The problem at this site is how to grip a surface made largely of small nonpolar side chains and backbone, with a few acidic groups among them. It spans a short helix, a strand and nearby loops of a GAF domain-containing protein from Actinomycetota, and the binder is a 124-residue nanobody.

Target: MGSMSTESQPLTAALRDAALDALVGALREALDVGRCTLRLDRPGETFPVVHESRAPGVGTLIGETTVVLTGQPVVEAMLAGVPQVVQDDCATASDDPAFQRMLGVYGGMASQIVTAVRVDGELRGIVSLHQLGTARRWTAAETEAAARGAGLIGAVLAEAAR

Starting nanobody: QVQLVESGGGLVQTGDSLRLSCAASGRTDDIYVSGWFRQAPGKERELVAAISWEGDIEYYADFAKGRFTISRDNAKNMLYLRMSSLKPEDTAVYYCAAMVREKRGSQRERRRYWGQGTQVTVSS

Predicted complex (target, then binder):
Amino acid sequence: MGSMSTESQPLTAALRDAALDALVGALREALDVGRCTLRLDRPGETFPVVHESRAPGVGTLIGETTVVLTGQPVVEAMLAGVPQVVQDDCATASDDPAFQRMLGVYGGMASQIVTAVRVDGELRGIVSLHQLGTARRWTAAETEAAARGAGLIGAVLAEAAR
Amino acid sequence: QVQLVESGGGLVQTGDSLRLSCAASGRTDDIYVSGWFRQAPGKERELVAAISWEGDIEYYADFAKGRFTISRDNAKNMLYLRMSSLKPEDTAVYYCAAMVREKRGSQRERRRYWGQGTQVTVSS
């Protein structure tokens, strides 16, 4: 893992994006969920969904702008330093009105694992695994796999920043 | 604007239980996440457990899962950490922390406040 040449920055960005797509896809398949999203920190405050993997027939969240992330309980927890939020049953996880509206937009999301992607202690992204339709109980192995996947995503982001 | 005071630390033996308490005062209605951190000699401070003000979000570090329980009593402005099956490697200074959203004119600022810490020592 060496430093990258400045002459190869456009190719490096393409390789980074491909690596992130592959990691998001691998997480979705490994956890057997309908959708996995990676939101990235971008100038201007909003963590837009930038990478996404989804099963056939599952709606995309890329370009979704009606869910306001500021004030969402999970996002606020991540900003406060919480590394991971695990929700076996999203319908009963929070009474917060913004959270309940988000569930409606997310097309039947029943369970989720949300993991912070941090580089040098700073929140750079949020990776989310969405179980759709029927709620499920997450295992320790599954939450650990999500955390390791977030770590790999963080390593890709850290390498690109060099 | 928020003061945090920990208590309940002490010297205990392997296998014992201990409950840490954290009393919050000041502008406590702005707290949205509270947590416990610990720092052992020569190590970085690490998150032990966290809980949202509404209680709908809880997090535990791997070493704490199954042994530690975070809880809060908002009416009393108290945060607790019940620790069971304590091990010598749990020896550390334990810190209470609160994340606060404060309005400043039209802006919202996030600030973290710390307590002074309470020592937990677990003898073998």

Numbering is sequential along each chain, with no antibody scheme. Every structure and binding outcome here is computed, and none is measured.

At the start, the binder's Tyr32, Val33 and Met99 rest on the target helix around Ala80, while Arg101 and Arg110 form salt bridges to target Glu76, and Arg112 hydrogen-bonds to the Ala80 backbone. In CDR2, Asp56 hydrogen-bonds to target Ser94, and Ile57 and Tyr59 cover a mostly nonpolar patch.

Summary for Ile57Val plus Tyr59Ile: a large predicted setback. In the starting design, Ile57 lies against target Pro73, Val74, Ala77 and Val85, and Tyr59 against Val82, Pro83 and Gln84. The variant has no reliable docked position. Both side chains shrink, which may leave the patch poorly covered, but their effects can't be separated.

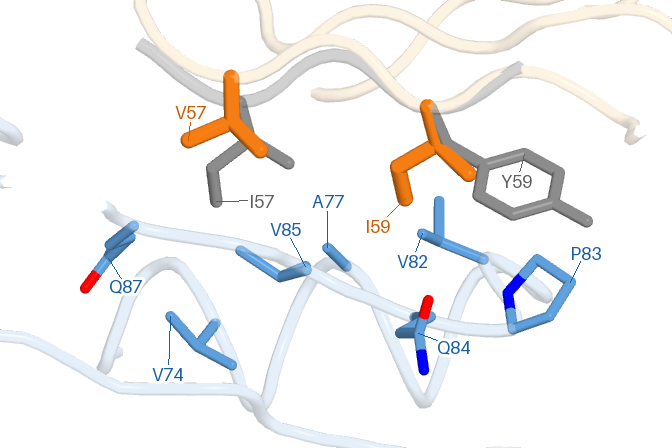
Ile57Val and Tyr59Ile overlaid on the earlier pose near target Val74, Val82 and Pro83, with old side chains gray, new ones orange and target residues blue. Dashes in these pictures mark polar contacts in a single prediction; the description keeps to bonds found in a majority of the models.

Next is Arg110Tyr in CDR3. This binder is predicted to bind more strongly than the running best. Tyrosine gives up the salt bridge to target Glu76 but keeps the contact with Leu79, and binder Arg108 now pairs with Glu76. A ring plausibly suits the leucine while another arginine covers the charge. The mutation carries forward.

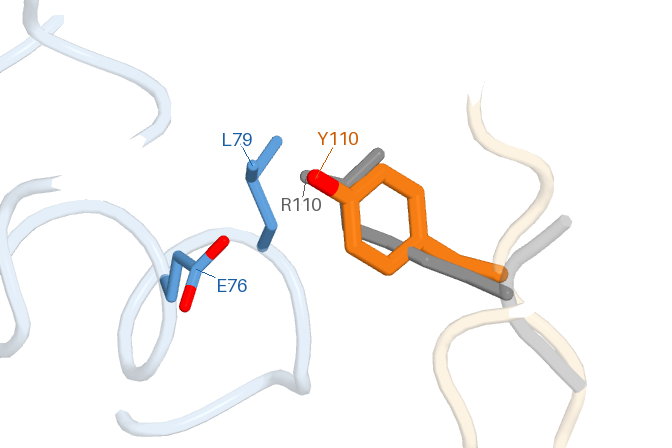
Arg110Tyr beside target Glu76 and Leu79.

When Asp56Ser and Glu109Val are applied, predicted binding weakens. Ser56 loses the hydrogen bond to target Ser94 and only grazes Pro73 and Ala93, and framework Leu47 leaves target Pro83. Position 109 has no lasting contact either way, so suspicion falls on the lost aspartate, though it isn't tested alone.

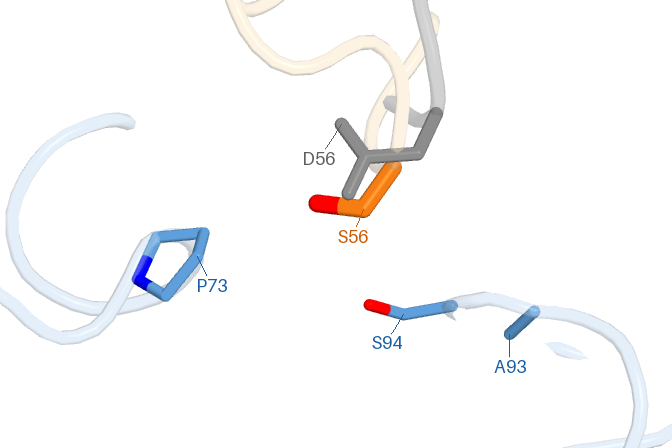
Asp56Ser with target Pro73, Ala93 and Ser94.

With Asp56Ser and Tyr59Phe, the model suggests the binder may well bind less avidly. Phe59 keeps tyrosine's contacts with target Val82 and Pro83. Ser56 touches Ser94 this time, but the hydrogen bond is again missing, as is the Leu47 contact. Two losses sharing Asp56Ser suggest that the longer carboxylate is the better partner for that serine.

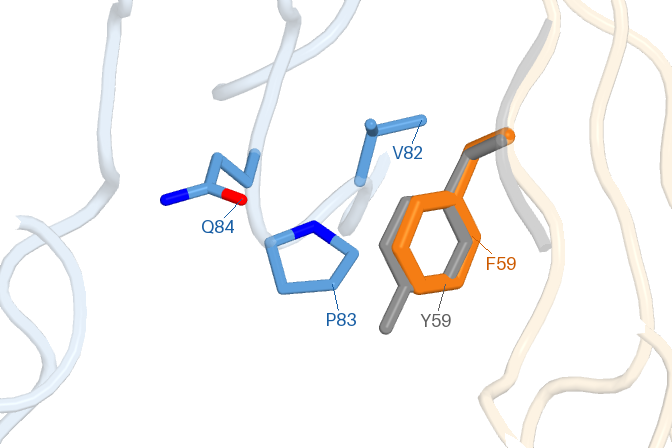
Tyr59Phe against target Val82, Pro83 and Gln84.

Given Tyr32Val in CDR1, the variant is expected to surpass the running best by a wide margin. Tyrosine touches target Glu76 and Ala80, and valine only Glu76, but the neighbors settle differently. Binder Val33 reaches Glu76, Tyr110 reaches Thr70, and Leu47 moves from Pro83 to Val82, while Arg108 loses its salt bridge and Arg101 some packing on Glu76. My inference is that a compact side chain lets the loops seat better on the helix. Val32 stays.

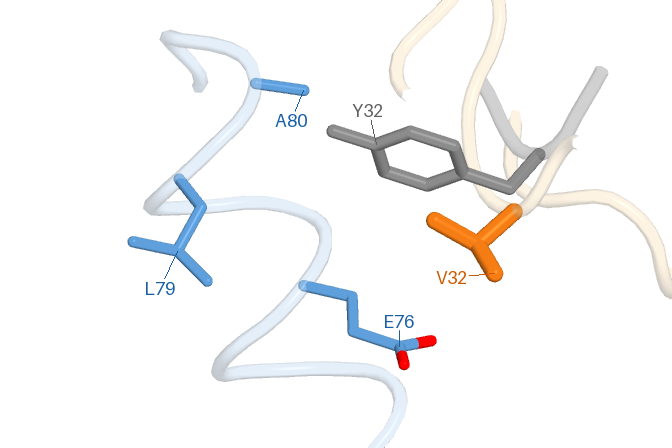
Tyr32Val near target Glu76, Leu79 and Ala80.

Summary for Ser52Asn plus Val100Thr: a predicted improvement. Neither original residue holds a steady contact. Asn52 just brushes target Pro73, Thr100 still makes no lasting contact, and neighboring Met99 gains packing on target Glu76. These small shifts don't really explain the gain, and both mutations carry forward with the credit undivided.

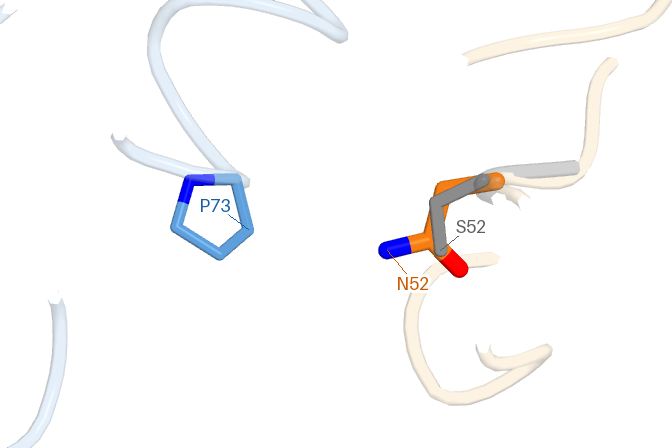
Ser52Asn next to target Pro73.

Now take Val32Thr with Arg101Lys. This binder is computed to bind more weakly than the running best. Thr32 still touches target Glu76, and Lys101 keeps the salt bridge while adding a hydrogen bond to the Thr70 backbone. Binder Tyr110 trades a backbone hydrogen bond with Gly71 for one with Thr70. With so much preserved, the contacts leave the loss unexplained.

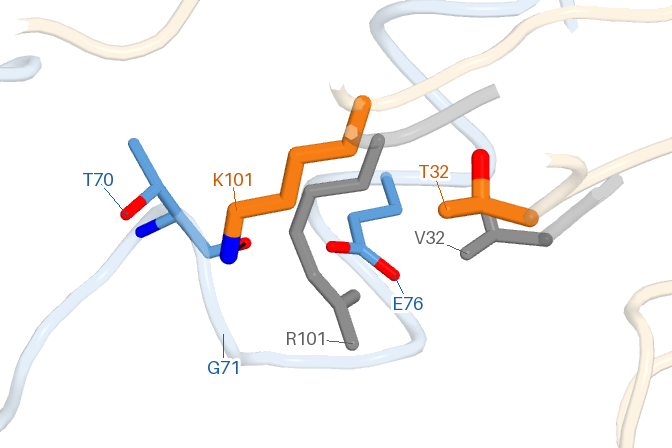
Val32Thr and Arg101Lys around target Thr70, Gly71 and Glu76.

When Tyr110Arg and Arg112Pro are applied, the modelled hold on the target weakens sharply. In the running best, Tyr110 lies against target Thr70, Glu76 and Leu79 and hydrogen-bonds to Glu76 and the Gly71 backbone. Arginine there keeps only Leu79. Proline cannot replace Arg112's hydrogen bonds to the Leu79 and Ala80 backbone. The pose shifts, pulling binder Val32 and Val33 off Glu76, probably because two anchors go at once.

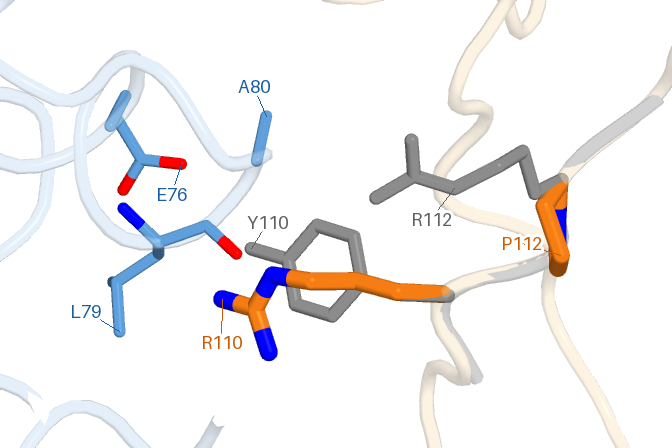
Tyr110Arg and Arg112Pro near target Glu76, Leu79 and Ala80, with the old binder overlaid on the new pose.

With Ala50Asp in CDR2, the binder is predicted to bind far less avidly. Alanine sits at the edge of contact with target Val82, and the variant finds no dependable pose. A carboxylate pushed against a nonpolar surface would lose water without gaining a partner, so even a lightly contacting position can be restrictive.

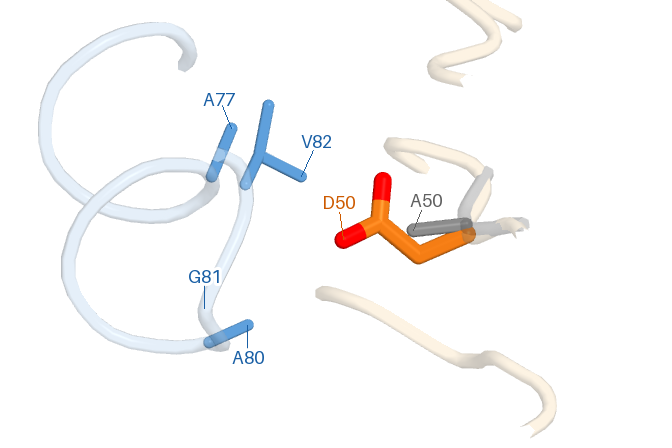
Ala50Asp overlaid on the earlier pose near target Ala77, Ala80, Gly81 and Val82.

Given Arg112Ser, the variant is expected to fall far short of the running best. Arginine packs against target Ala80 and hydrogen-bonds to the backbone of Leu79 and Ala80, whereas serine makes no stable contact. Carbonyls at a helix end are good partners for a long, positive hydrogen-bond donor, and serine, like proline, presumably can't do that job.

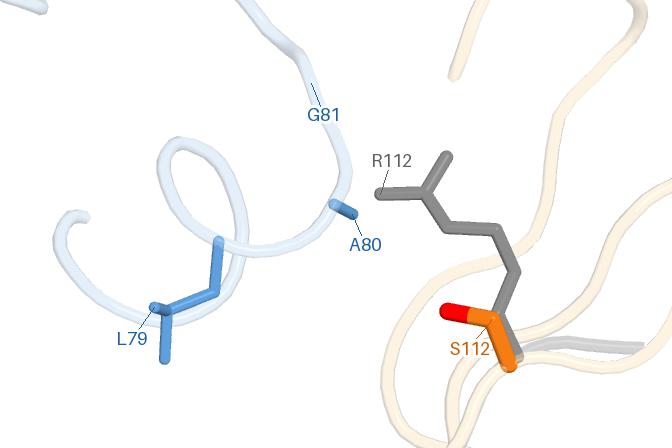
Arg112Ser by target Leu79, Ala80 and Gly81.

Summary for Val32Phe: a large setback in predicted binding. Valine's contact with target Glu76 gives way to a complex the model can't place with confidence. Crowding is a reasonable guess, although the earlier designs do dock with tyrosine here, so size may not be the whole story.

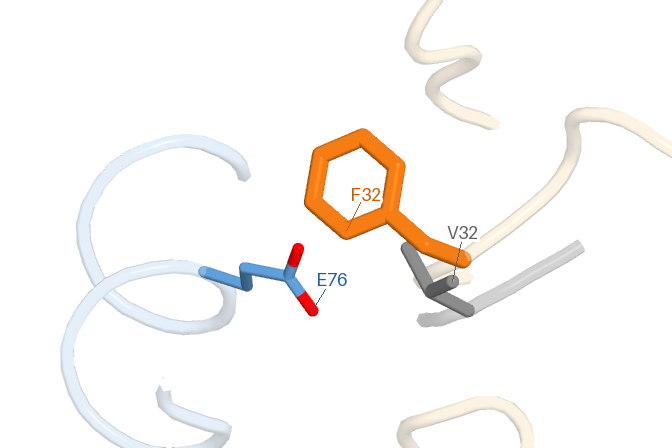
Val32Phe beside target Glu76.

The next variant combines Val32Leu and Arg101Met. It is predicted to bind much more weakly than the running best. Both original residues contact target Glu76, and no trustworthy pose remains. Methionine can't form the salt bridge and leucine needs more room than valine, so either could be responsible.

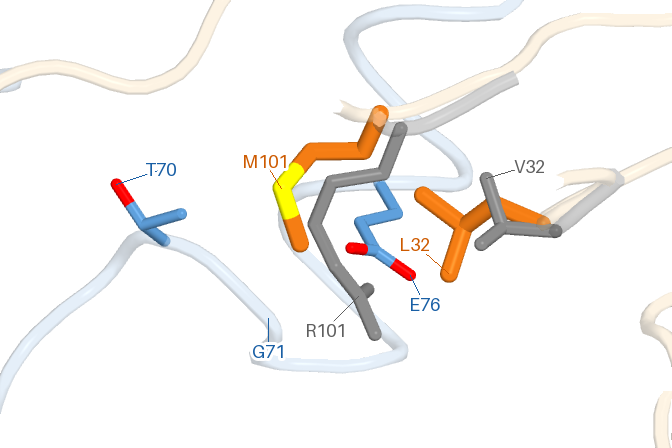
Val32Leu and Arg101Met overlaid on the earlier pose near target Thr70, Gly71 and Glu76.

When Val32His is applied, computed binding drops steeply. Histidine still touches target Glu76, but binder Val33 and Met99 lose that residue and Leu47 loses Val82, with only a gain between Ile57 and target Val85 in return. As with tyrosine and phenylalanine, a ring here seems to interfere with seating.

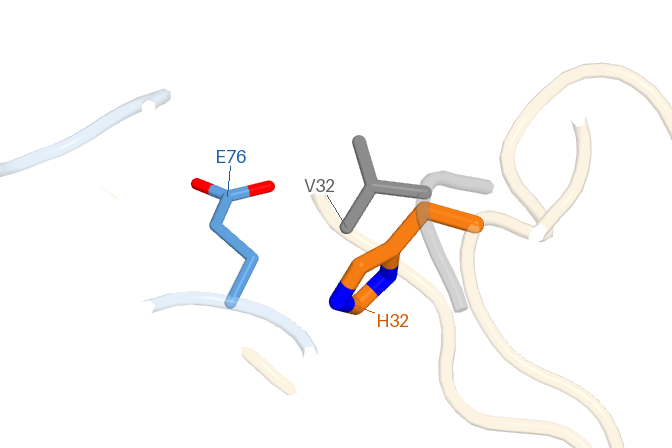
Val32His beside target Glu76.

With Tyr59Ile and Arg101Asn, predicted binding is far poorer. The mutations remove the ring lying on target Val82 and Pro83 and the charge paired with Glu76, and the docking becomes uncertain. Ile59 and an uncharged residue 101 have each appeared in another such loss, but always with a second mutation.

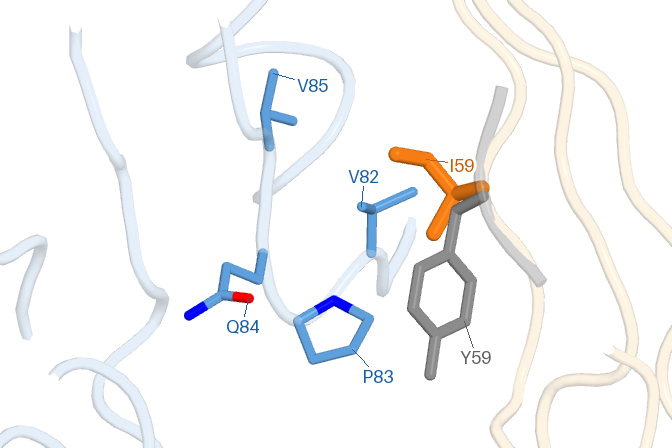
Tyr59Ile overlaid on the earlier pose along target Val82, Pro83, Gln84 and Val85.

Given Tyr110Phe, the variant is expected to fall short of the running best. The ring still packs against target Thr70, Glu76 and Leu79, but the hydrogen bonds to Gly71 and Glu76 vanish, and binder Arg108 leaves Thr70. Since only the hydroxyl is removed, its bonding appears to add to what the ring provides.

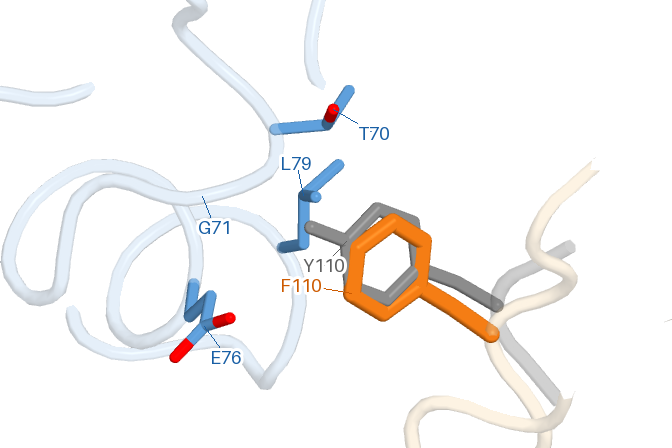
Tyr110Phe with target Thr70, Gly71, Glu76 and Leu79.

The best design overall carries Tyr32Val, Ser52Asn, Val100Thr and Arg110Tyr. It has a confidently modelled interface and is predicted to bind far better than the start.

Final nanobody: QVQLVESGGGLVQTGDSLRLSCAASGRTDDIVVSGWFRQAPGKERELVAAINWEGDIEYYADFAKGRFTISRDNAKNMLYLRMSSLKPEDTAVYYCAAMTREKRGSQREYRRYWGQGTQVTVSS

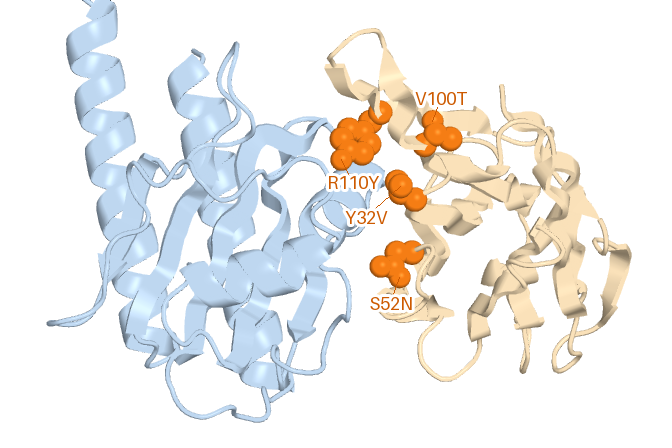
The whole final complex, with the target pale blue, the binder pale orange and side chains that differ from the start as orange spheres.

The predictions favor a binder that surrounds target Glu76 and caps the end of its helix. That means a compact valine at binder position 32, a tyrosine at 110 for both packing and hydrogen bonds, and an arginine at 112 for the Leu79 and Ala80 backbone, with Val33 and Met99 packing alongside. On weaker evidence from paired mutations, they also favor Arg101 for the salt bridge, Asp56 for target Ser94, and Ile57 and an aromatic residue 59 over the nonpolar patch. They disfavor rings at 32, an acid at 50, short side chains at 112, and losing the hydroxyl at 110.